Scientist: The target is a type III secretion protein from Pseudomonas, possibly a single domain of it: MPLTALAQIKQRRLQRAEREARNQLALLQAAEQAEAKAVDAHLAFQRGSREEQQRLFAAHVGQLIDCRALEHWRRQVSLLGEREASLHGQVVACTEALARRYTAHQQAQAQLAQTRQKRDSFVQLRDEAHQRATRLAECRQELELEEHCLHGGLQP

The starting binder is a nanobody: QVQLQESGGGLVQPGGSLRLSCAASGSISSLYHLGWYRQDPGKGRELVALIYSNDSTVYAGSVKGRFTISRDNAKNTVYLEMSSLKPEDTAVYYCNARRRRPGGISEWFWGQGTQVTVSS

The predicted pose of the binder on its target:
């Protein structure tokens, strides 16, 4: 296989690895935004839920408890708990998805580094072979010039 | 630059307890998330527990009620108290920390991992 064709193959593999690395970085960035949003929502809800439960309890302090009011209060507290559990689950899911994207990003970076190193090693070997061939051709040319001068001087 | 070092792993019987520690080489007060992940061979890392800068915590469903994450900012250390351990908790446990970068991807810091094995 000609060295120019092989060099083109190495370059195309590098370009593919570069595109994959950019794609995985974009996916990682999106996953970080989703996780941050889930975390912010969870924290905001926790603060608001604590305040709402305190308000509901204060509204019933020192009163004779009506069965209808007690049932309503219990339902409101249960709904707050259900909403927090949902937000908590979303944080877990987004965080795990983010960890997977981080792993994929690291793998793409390692593949890019490996592909670049293989291309660079090939280019170095190609350049060394070219320099050796050039030096040999220069030595051959110098020998031929000496032979020509000796030949022309000895055999008129 | 933050370096993390886990310790406290080992072999334990089902129902037993372990305490993992993660010492950081720098201040953890500026870190976005501190947490523990675990990894079975051939699988990706899964979340175990997180602790936020305001000490709020998040746990994976499989460990909630059994594991407790905490931190000591003065010692720059994160802890994972594991109790009622089960064979399925067997994994390499990794300490993780993240620091926010303006306008970009967070910086990620990982420890080397510590093995926890739960078997009879």
């Amino acid at each position: 296989m000609p060295l120019t064709a092989l060099a083109q193959i190495k370059q195309r593999r590098l370009q593919r690895a570069e595109r994959e690395a950019r794609n995985q970085l974009a996916l990682l960035q999106a996953a970080e935004q989703a996780e941050a949003k889930a975390v912010d929502a969870h924290l905001a809800f926790q603060r608001g839920s604590r305040e709402e439960q305190q308000r509901l309890f204060a509204a019933h302090v020192g009163q004779l408890i009506d069965c209808r009011a007690l049932e309503h209060w219990r339902r409101q507290v249960s709904l707050l708990g259900e909403r927090e559990a949902s937000l908590h689950g979303q944080v877990v899911a987004c965080t795990e998805a983010l960890a997977r994207r981080y792993t994929a990003h690291q793998q793409a970076q390692a593949q890019l580094a490996q592909t670049r190193q293989k291309r660079d090693s090939f280019v170095q070997l190609r350049d060394e072979a070219h320099q050796r061939a050039t030096r040999l051709a220069e030595c051959r040319q110098e020998l031929e010039l000496e032979e020509h001068c000796l030949h022309g001087g000895l055999q008129p | 630059q933050v370096q993390l070092q886990e310790s406290g792993g080992g072999l334990v019987q089902p129902g037993g307890s372990l305490r993992l520690s993660c010492a950081a080489s720098g201040s953890i007060s500026s870190l976005y998330h501190l947490g523990w992940y675990r990894q079975d061979p051939g699988k990706g890392r899964e979340l175990v527990a997180l602790i936020y800068s305001n000490d709020s915590t998040v746990y994976a469903g499989s460990v909630k009620g059994r594991f407790t994450i905490s931190r000591d900012n003065a010692k720059n250390t994160v802890y994972l108290e594991m109790s009622s351990l089960k064979p399925e908790d067997t994994a390499v446990y990794y300490c993780n920390a993240r620091r926010r970068r303006p306008g970009g991807i967070s910086e990620w810091f990982w420890g080397q991992g510590t093995q926890v094995t739960v078997s009879s």

Where do they meet?

Colleague: On a helical surface of the target, where nonpolar residues such as V39, V91, L98 and A99 lie among glutamates and histidines. The nanobody uses CDR2, CDR3 and framework residues Y37 and L47. Numbering runs sequentially along each chain, without an antibody scheme. All structures and shifts in binding here are computed, and none is confirmed by measurement. Each step is compared with the template, the best design so far.

Scientist: What does Y59->V in the binder's CDR2 do?

Colleague: Predicted affinity is about the same, so the template stays. Y59 hydrogen-bonds through its backbone to target H88, whereas valine only grazes H88 and V92. That bond seems dispensable in this design.

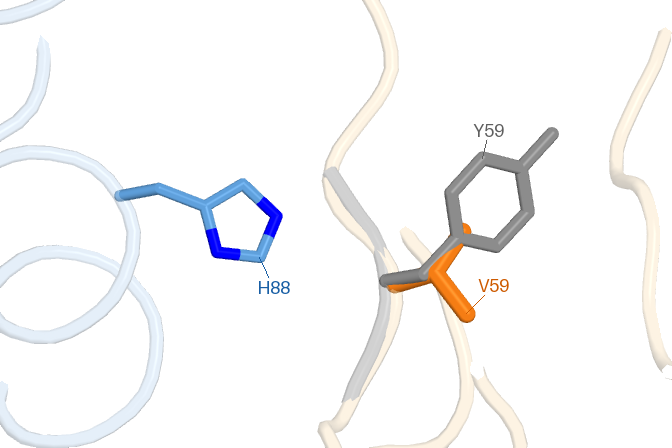
Y59->V beside target H88, with the old side chain gray, the new one orange and target residues blue. Here and below, any dashes link polar atoms that lie close in one sampled model; the text follows the consensus of the predictions, so the two can differ.

Scientist: And R98->A, in CDR3?

Colleague: That is expected to reduce affinity. Arginine forms a salt bridge with target E35, while alanine makes no lasting contact. Binder Y32 picks up a hydrogen bond to E35, but apparently too little to compensate, and binder I105 loses target L28.

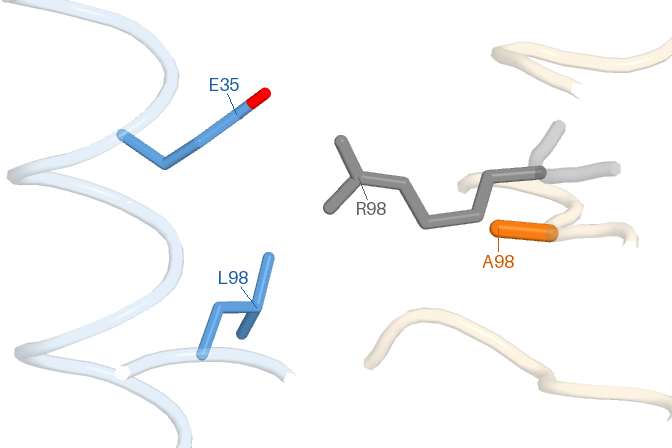
R98->A with target E35 and L98.

Scientist: What about Y52->F/N54->I/V58->L, all in CDR2?

Colleague: The calculation disfavors the combination. Phenylalanine keeps the contact with target V39, position 54 trades a glancing touch on L43 for one on R47, and leucine adds V92 to the H88 and V91 that valine reaches. Meanwhile binder L47 loses target V92 and E96. The larger leucine may displace that neighbor, but no single change can be blamed.

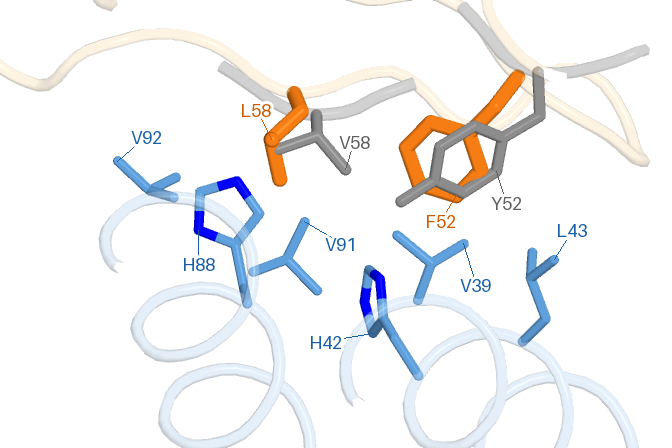
V58->L and Y52->F with target V39, H88, V91 and V92.

Scientist: How does W108->V in CDR3 fare?

Colleague: The modelled interaction gets weaker. Tryptophan lies against target L98 and Y102, and valine reaches only Y102, probably being too small to cover this patch. Binder L47 and V58 also lose target E96 and V91, respectively.

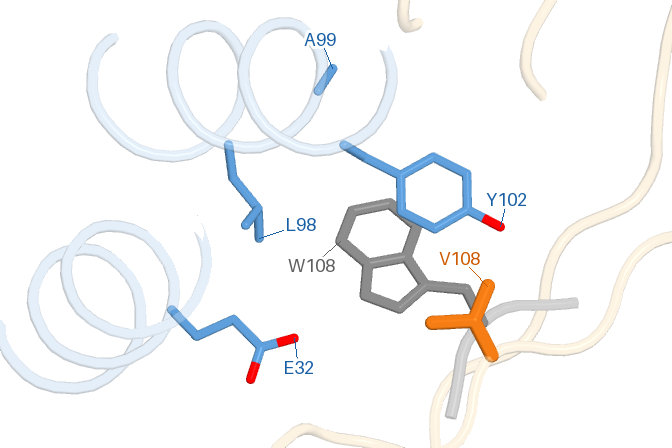
W108->V with target L98, A99 and Y102.

Scientist: Suppose we take S56->M, in CDR2.

Colleague: It is expected to enhance affinity, and M56 enters the template. Serine just brushes target L43, while methionine rests against V39, H42 and L43. A long, flexible, nonpolar side chain plausibly buries surface that serine leaves open. Elsewhere, binder L47 gains a backbone hydrogen bond to target E96, and binder I105 meets target H105.

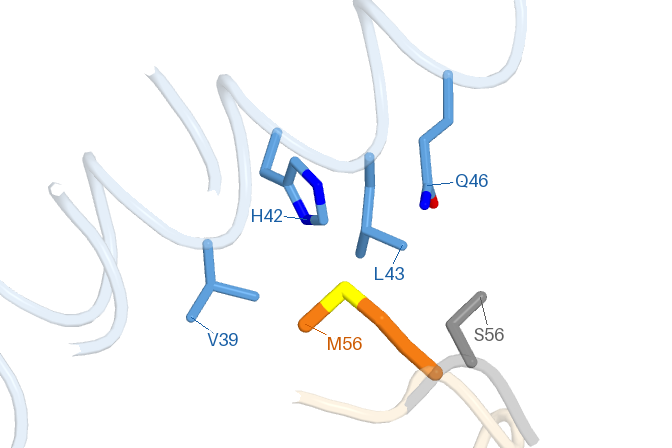
S56->M with target V39, H42, L43 and Q46.

Scientist: What happens with V58->Y/I105->Q/W108->F, spanning CDR2 and CDR3?

Colleague: This set is superior by the score, and all three are carried forward. Tyrosine keeps target H88 and V91 and extends to H42, which it both leans on and hydrogen-bonds. Glutamine gives up isoleucine's nonpolar contacts for light touches on target L25, E32 and H105. Phenylalanine covers target L98, A99 and Y102, as tryptophan does in the preceding template. Binder R98 loses a salt bridge to target E32. Tyrosine's added reach could help, but this step cannot divide the credit.

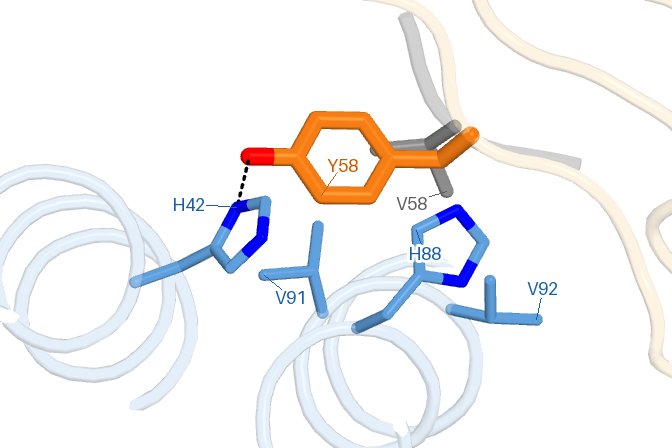
V58->Y with target H42, H88, V91 and V92.

Scientist: What if F108->W puts the tryptophan back?

Colleague: The design is much less likely to bind, by the model. Tryptophan keeps target Y102 but leaves L98 and A99 to touch and hydrogen-bond E32. The whole pose shifts: binder Y37 moves from target A99 to Y102, and binder L47 from V92 and T95 to A99. Since tryptophan sits on this patch in earlier designs, the preference for phenylalanine may depend on the changes at 58 and 105.

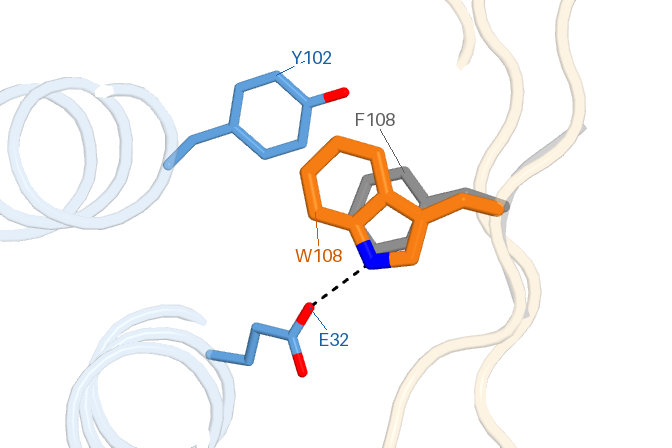
F108->W with target E32 and Y102, the old binder laid onto the new pose.

Scientist: Back in CDR2, how about Y52->V?

Colleague: The calculation shows no real preference, and Y52 stays. Tyrosine hydrogen-bonds to target E35 and touches V39, while valine holds on to neither. Binder M56 regains contact with target H42 and binder F108 adds a backbone hydrogen bond to target Y102, which may offset the loss.

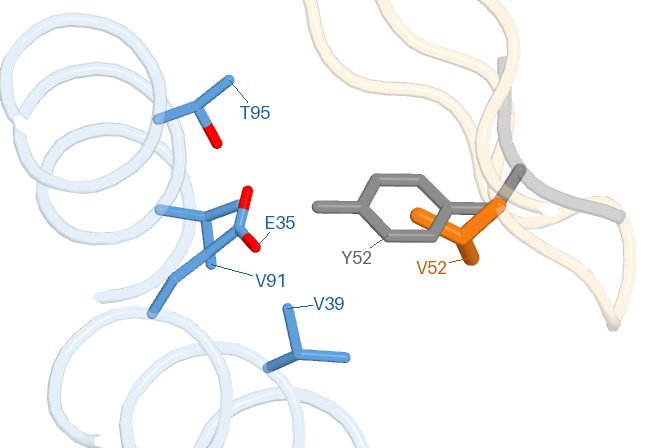
Y52->V with target E35, V39, V91 and T95.

Scientist: And removing a side chain with F108->G?

Colleague: Predicted affinity falls sharply. Glycine leaves target L98, A99 and Y102 without their aromatic partner, and the pose shifts. Binder L47 slides to target A99, losing V92, T95 and its bond to E96. New contacts from CDR1 to target E35 and A36 do not make up for it. The ring at 108 seems to help fix the nanobody's position along the helix.

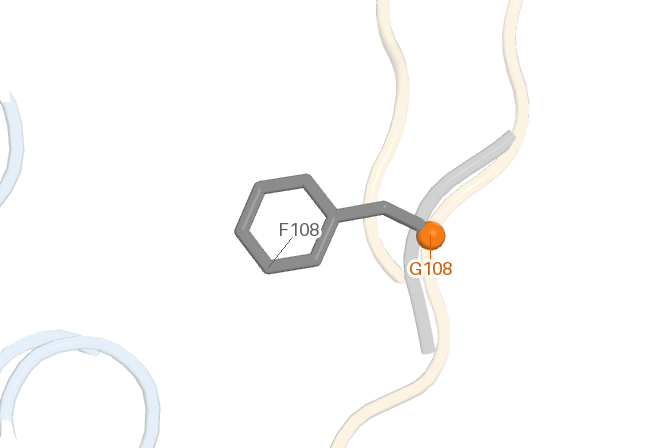
F108->G, with the old binder laid onto the new pose and no target residue near enough to draw.

Scientist: What does Y52->T give?

Colleague: The modelled interaction is essentially unchanged, so the template stands. Threonine, like valine, drops the contacts with target E35 and V39. Binder L50 loses target T95, while binder M56 and K64 pick up H42 and H88. Position 52 appears to be in contact without being essential.

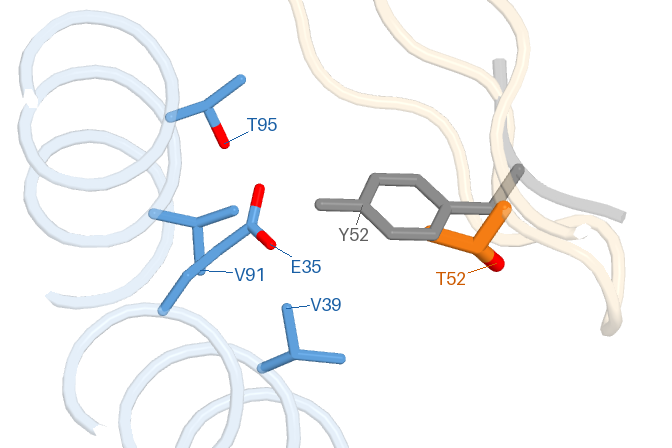
Y52->T with target E35, V39, V91 and T95.

Scientist: How does Y59->M compare?

Colleague: It is far inferior by the score. In this template tyrosine only skims target H88 and V92, and methionine has no persistent contact. So small a difference does not explain the drop, especially as valine is tolerated here in the starting design.

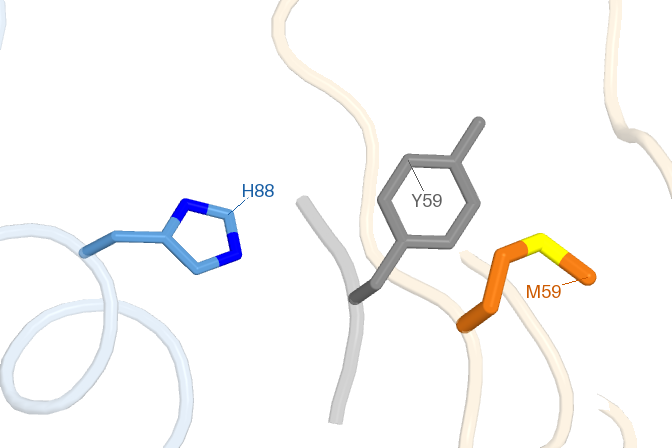
Y59->M beside target H88.

Scientist: In CDR1, what about Y32->G?

Colleague: That is strongly disfavored by the calculation. Binder Y32 has only a faint contact with target E35, yet with glycine the model cannot place the nanobody reliably. The ring may support the binding loops, or glycine may make CDR1 too flexible, but both are inferences.

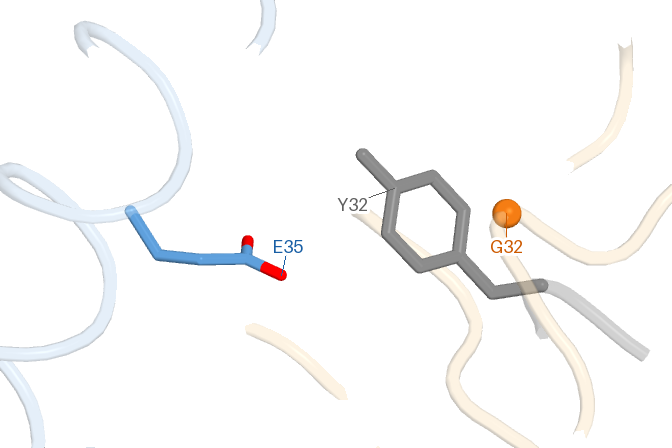
Y32->G beside target E35.

Scientist: And R98->L in CDR3?

Colleague: The modelled interaction gets stronger, and the leucine joins the template. Arginine bridges to target E35 and lies against target L98, whereas the new leucine only grazes that target leucine. E35 finds other partners: binder R100 forms a salt bridge with it, and binder Y32 touches and hydrogen-bonds it. Alanine, in the starting design, brings the Y32 bond but no replacement salt bridge. So the gain may come from neighbors rearranging around E35, though the two substitutions are made in different templates.

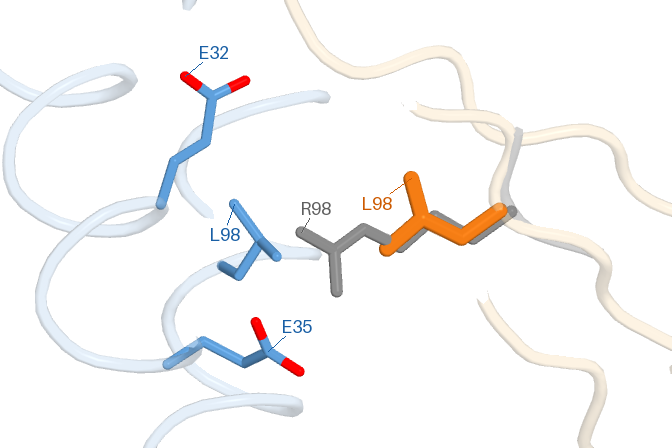
R98->L with target E32, E35 and L98.

Scientist: What comes of H33->Q, in CDR1?

Colleague: Expected affinity hardly moves, and H33 is kept. Histidine lightly touches target E35 and T95, and glutamine makes a hydrogen bond to T95. Such a bond may do little more than replace one to water.

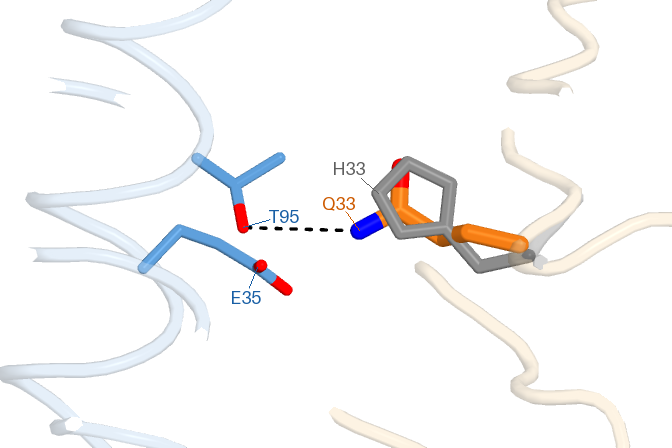
H33->Q with target E35 and T95.

Scientist: How about H33->R/Y52->I/Y59->Q, across CDR1 and CDR2?

Colleague: By the model, binding becomes far less likely. Arginine settles against target T95. Isoleucine keeps V39 but loses V91 and the hydrogen bond to E35, and glutamine lacks the backbone bond to H88 that Y59 makes in this template. Binder Y32 also lets go of target E35, and binder S106 fits less closely against target E32. Weaker pairing with these glutamates may contribute, but the changes cannot be separated.

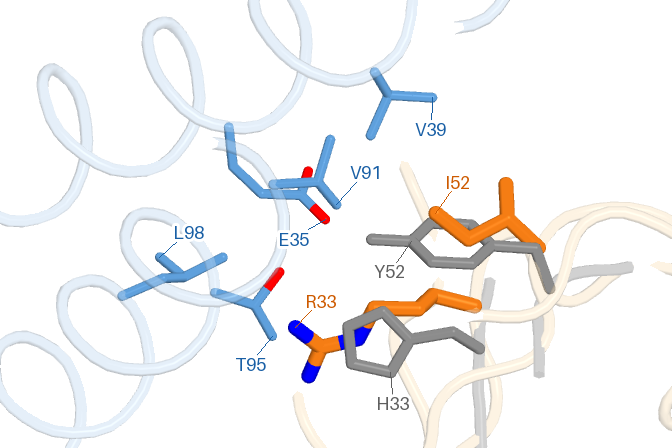
Y52->I and H33->R with target E35, V39, V91 and T95.

Scientist: What is the effect of Y58->D in CDR2?

Colleague: It is expected to reduce affinity greatly, and no dependable pose emerges. Tyrosine spans target H42, H88 and V91 and hydrogen-bonds to H42. Aspartate is short and charged, so it probably suits this partly nonpolar surface poorly.

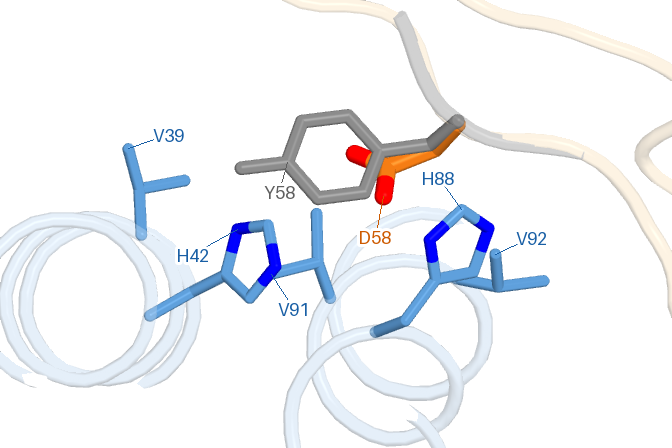
Y58->D with target H42, H88 and V91, the variant laid onto the template's pose.

Scientist: And Y58->K/Y59->F/Q105->K, in CDR2 and CDR3?

Colleague: The calculation heavily disfavors it, again without a trustworthy pose. The template's contacts at stake are those of binder Y58, the Y59 backbone bond to target H88, and a hydrogen bond from binder Q105 to target H105. A charge at 58 could be the problem, as with aspartate, but the other changes may matter too.

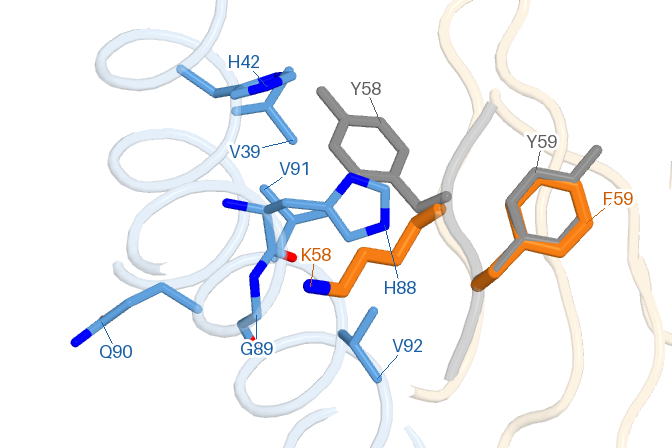
Y58->K and Y59->F with target H42, H88, V91 and V92, the variant laid onto the template's pose.

Scientist: Which design is best overall?

Colleague: The one carrying S56->M/V58->Y/R98->L/I105->Q/W108->F. It is far superior to the start by the score, and its interface is predicted with confidence: QVQLQESGGGLVQPGGSLRLSCAASGSISSLYHLGWYRQDPGKGRELVALIYSNDMTYYAGSVKGRFTISRDNAKNTVYLEMSSLKPEDTAVYYCNALRRRPGGQSEFFWGQGTQVTVSS

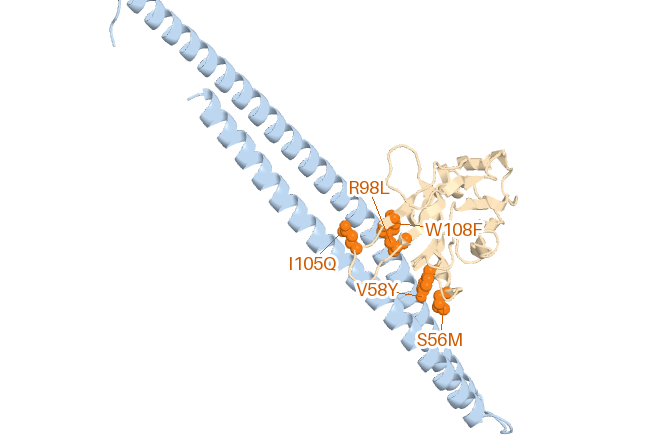
The whole final complex, target pale blue and binder pale orange, with side chains that differ from the start as orange spheres.

Scientist: So what does this target want from a binder?

Colleague: The predictions favor nonpolar and aromatic coverage of its helices. On the binder, that means methionine at 56 against target L43, tyrosine at 58 across H42, H88 and V91, and phenylalanine at 108 over L98, A99 and Y102. Binder Y37, L47 and L50, never varied here, cover the target stretch from V92 to A99.

They also favor polar partners for the target's glutamates: binder Y32 and R100 for E35, with leucine at binder position 98, and binder S106 for E32. Binder Q105 hydrogen-bonds to target H105, though its own contribution is never isolated. Position 52 tolerates valine or threonine, and 33 tolerates glutamine.

The predictions argue against a charge at 58, small residues at 108, tryptophan there once Y58 and Q105 are present, alanine at 98, glycine at 32 and methionine at 59. Those last two show that even a residue with little direct contact can be costly to replace.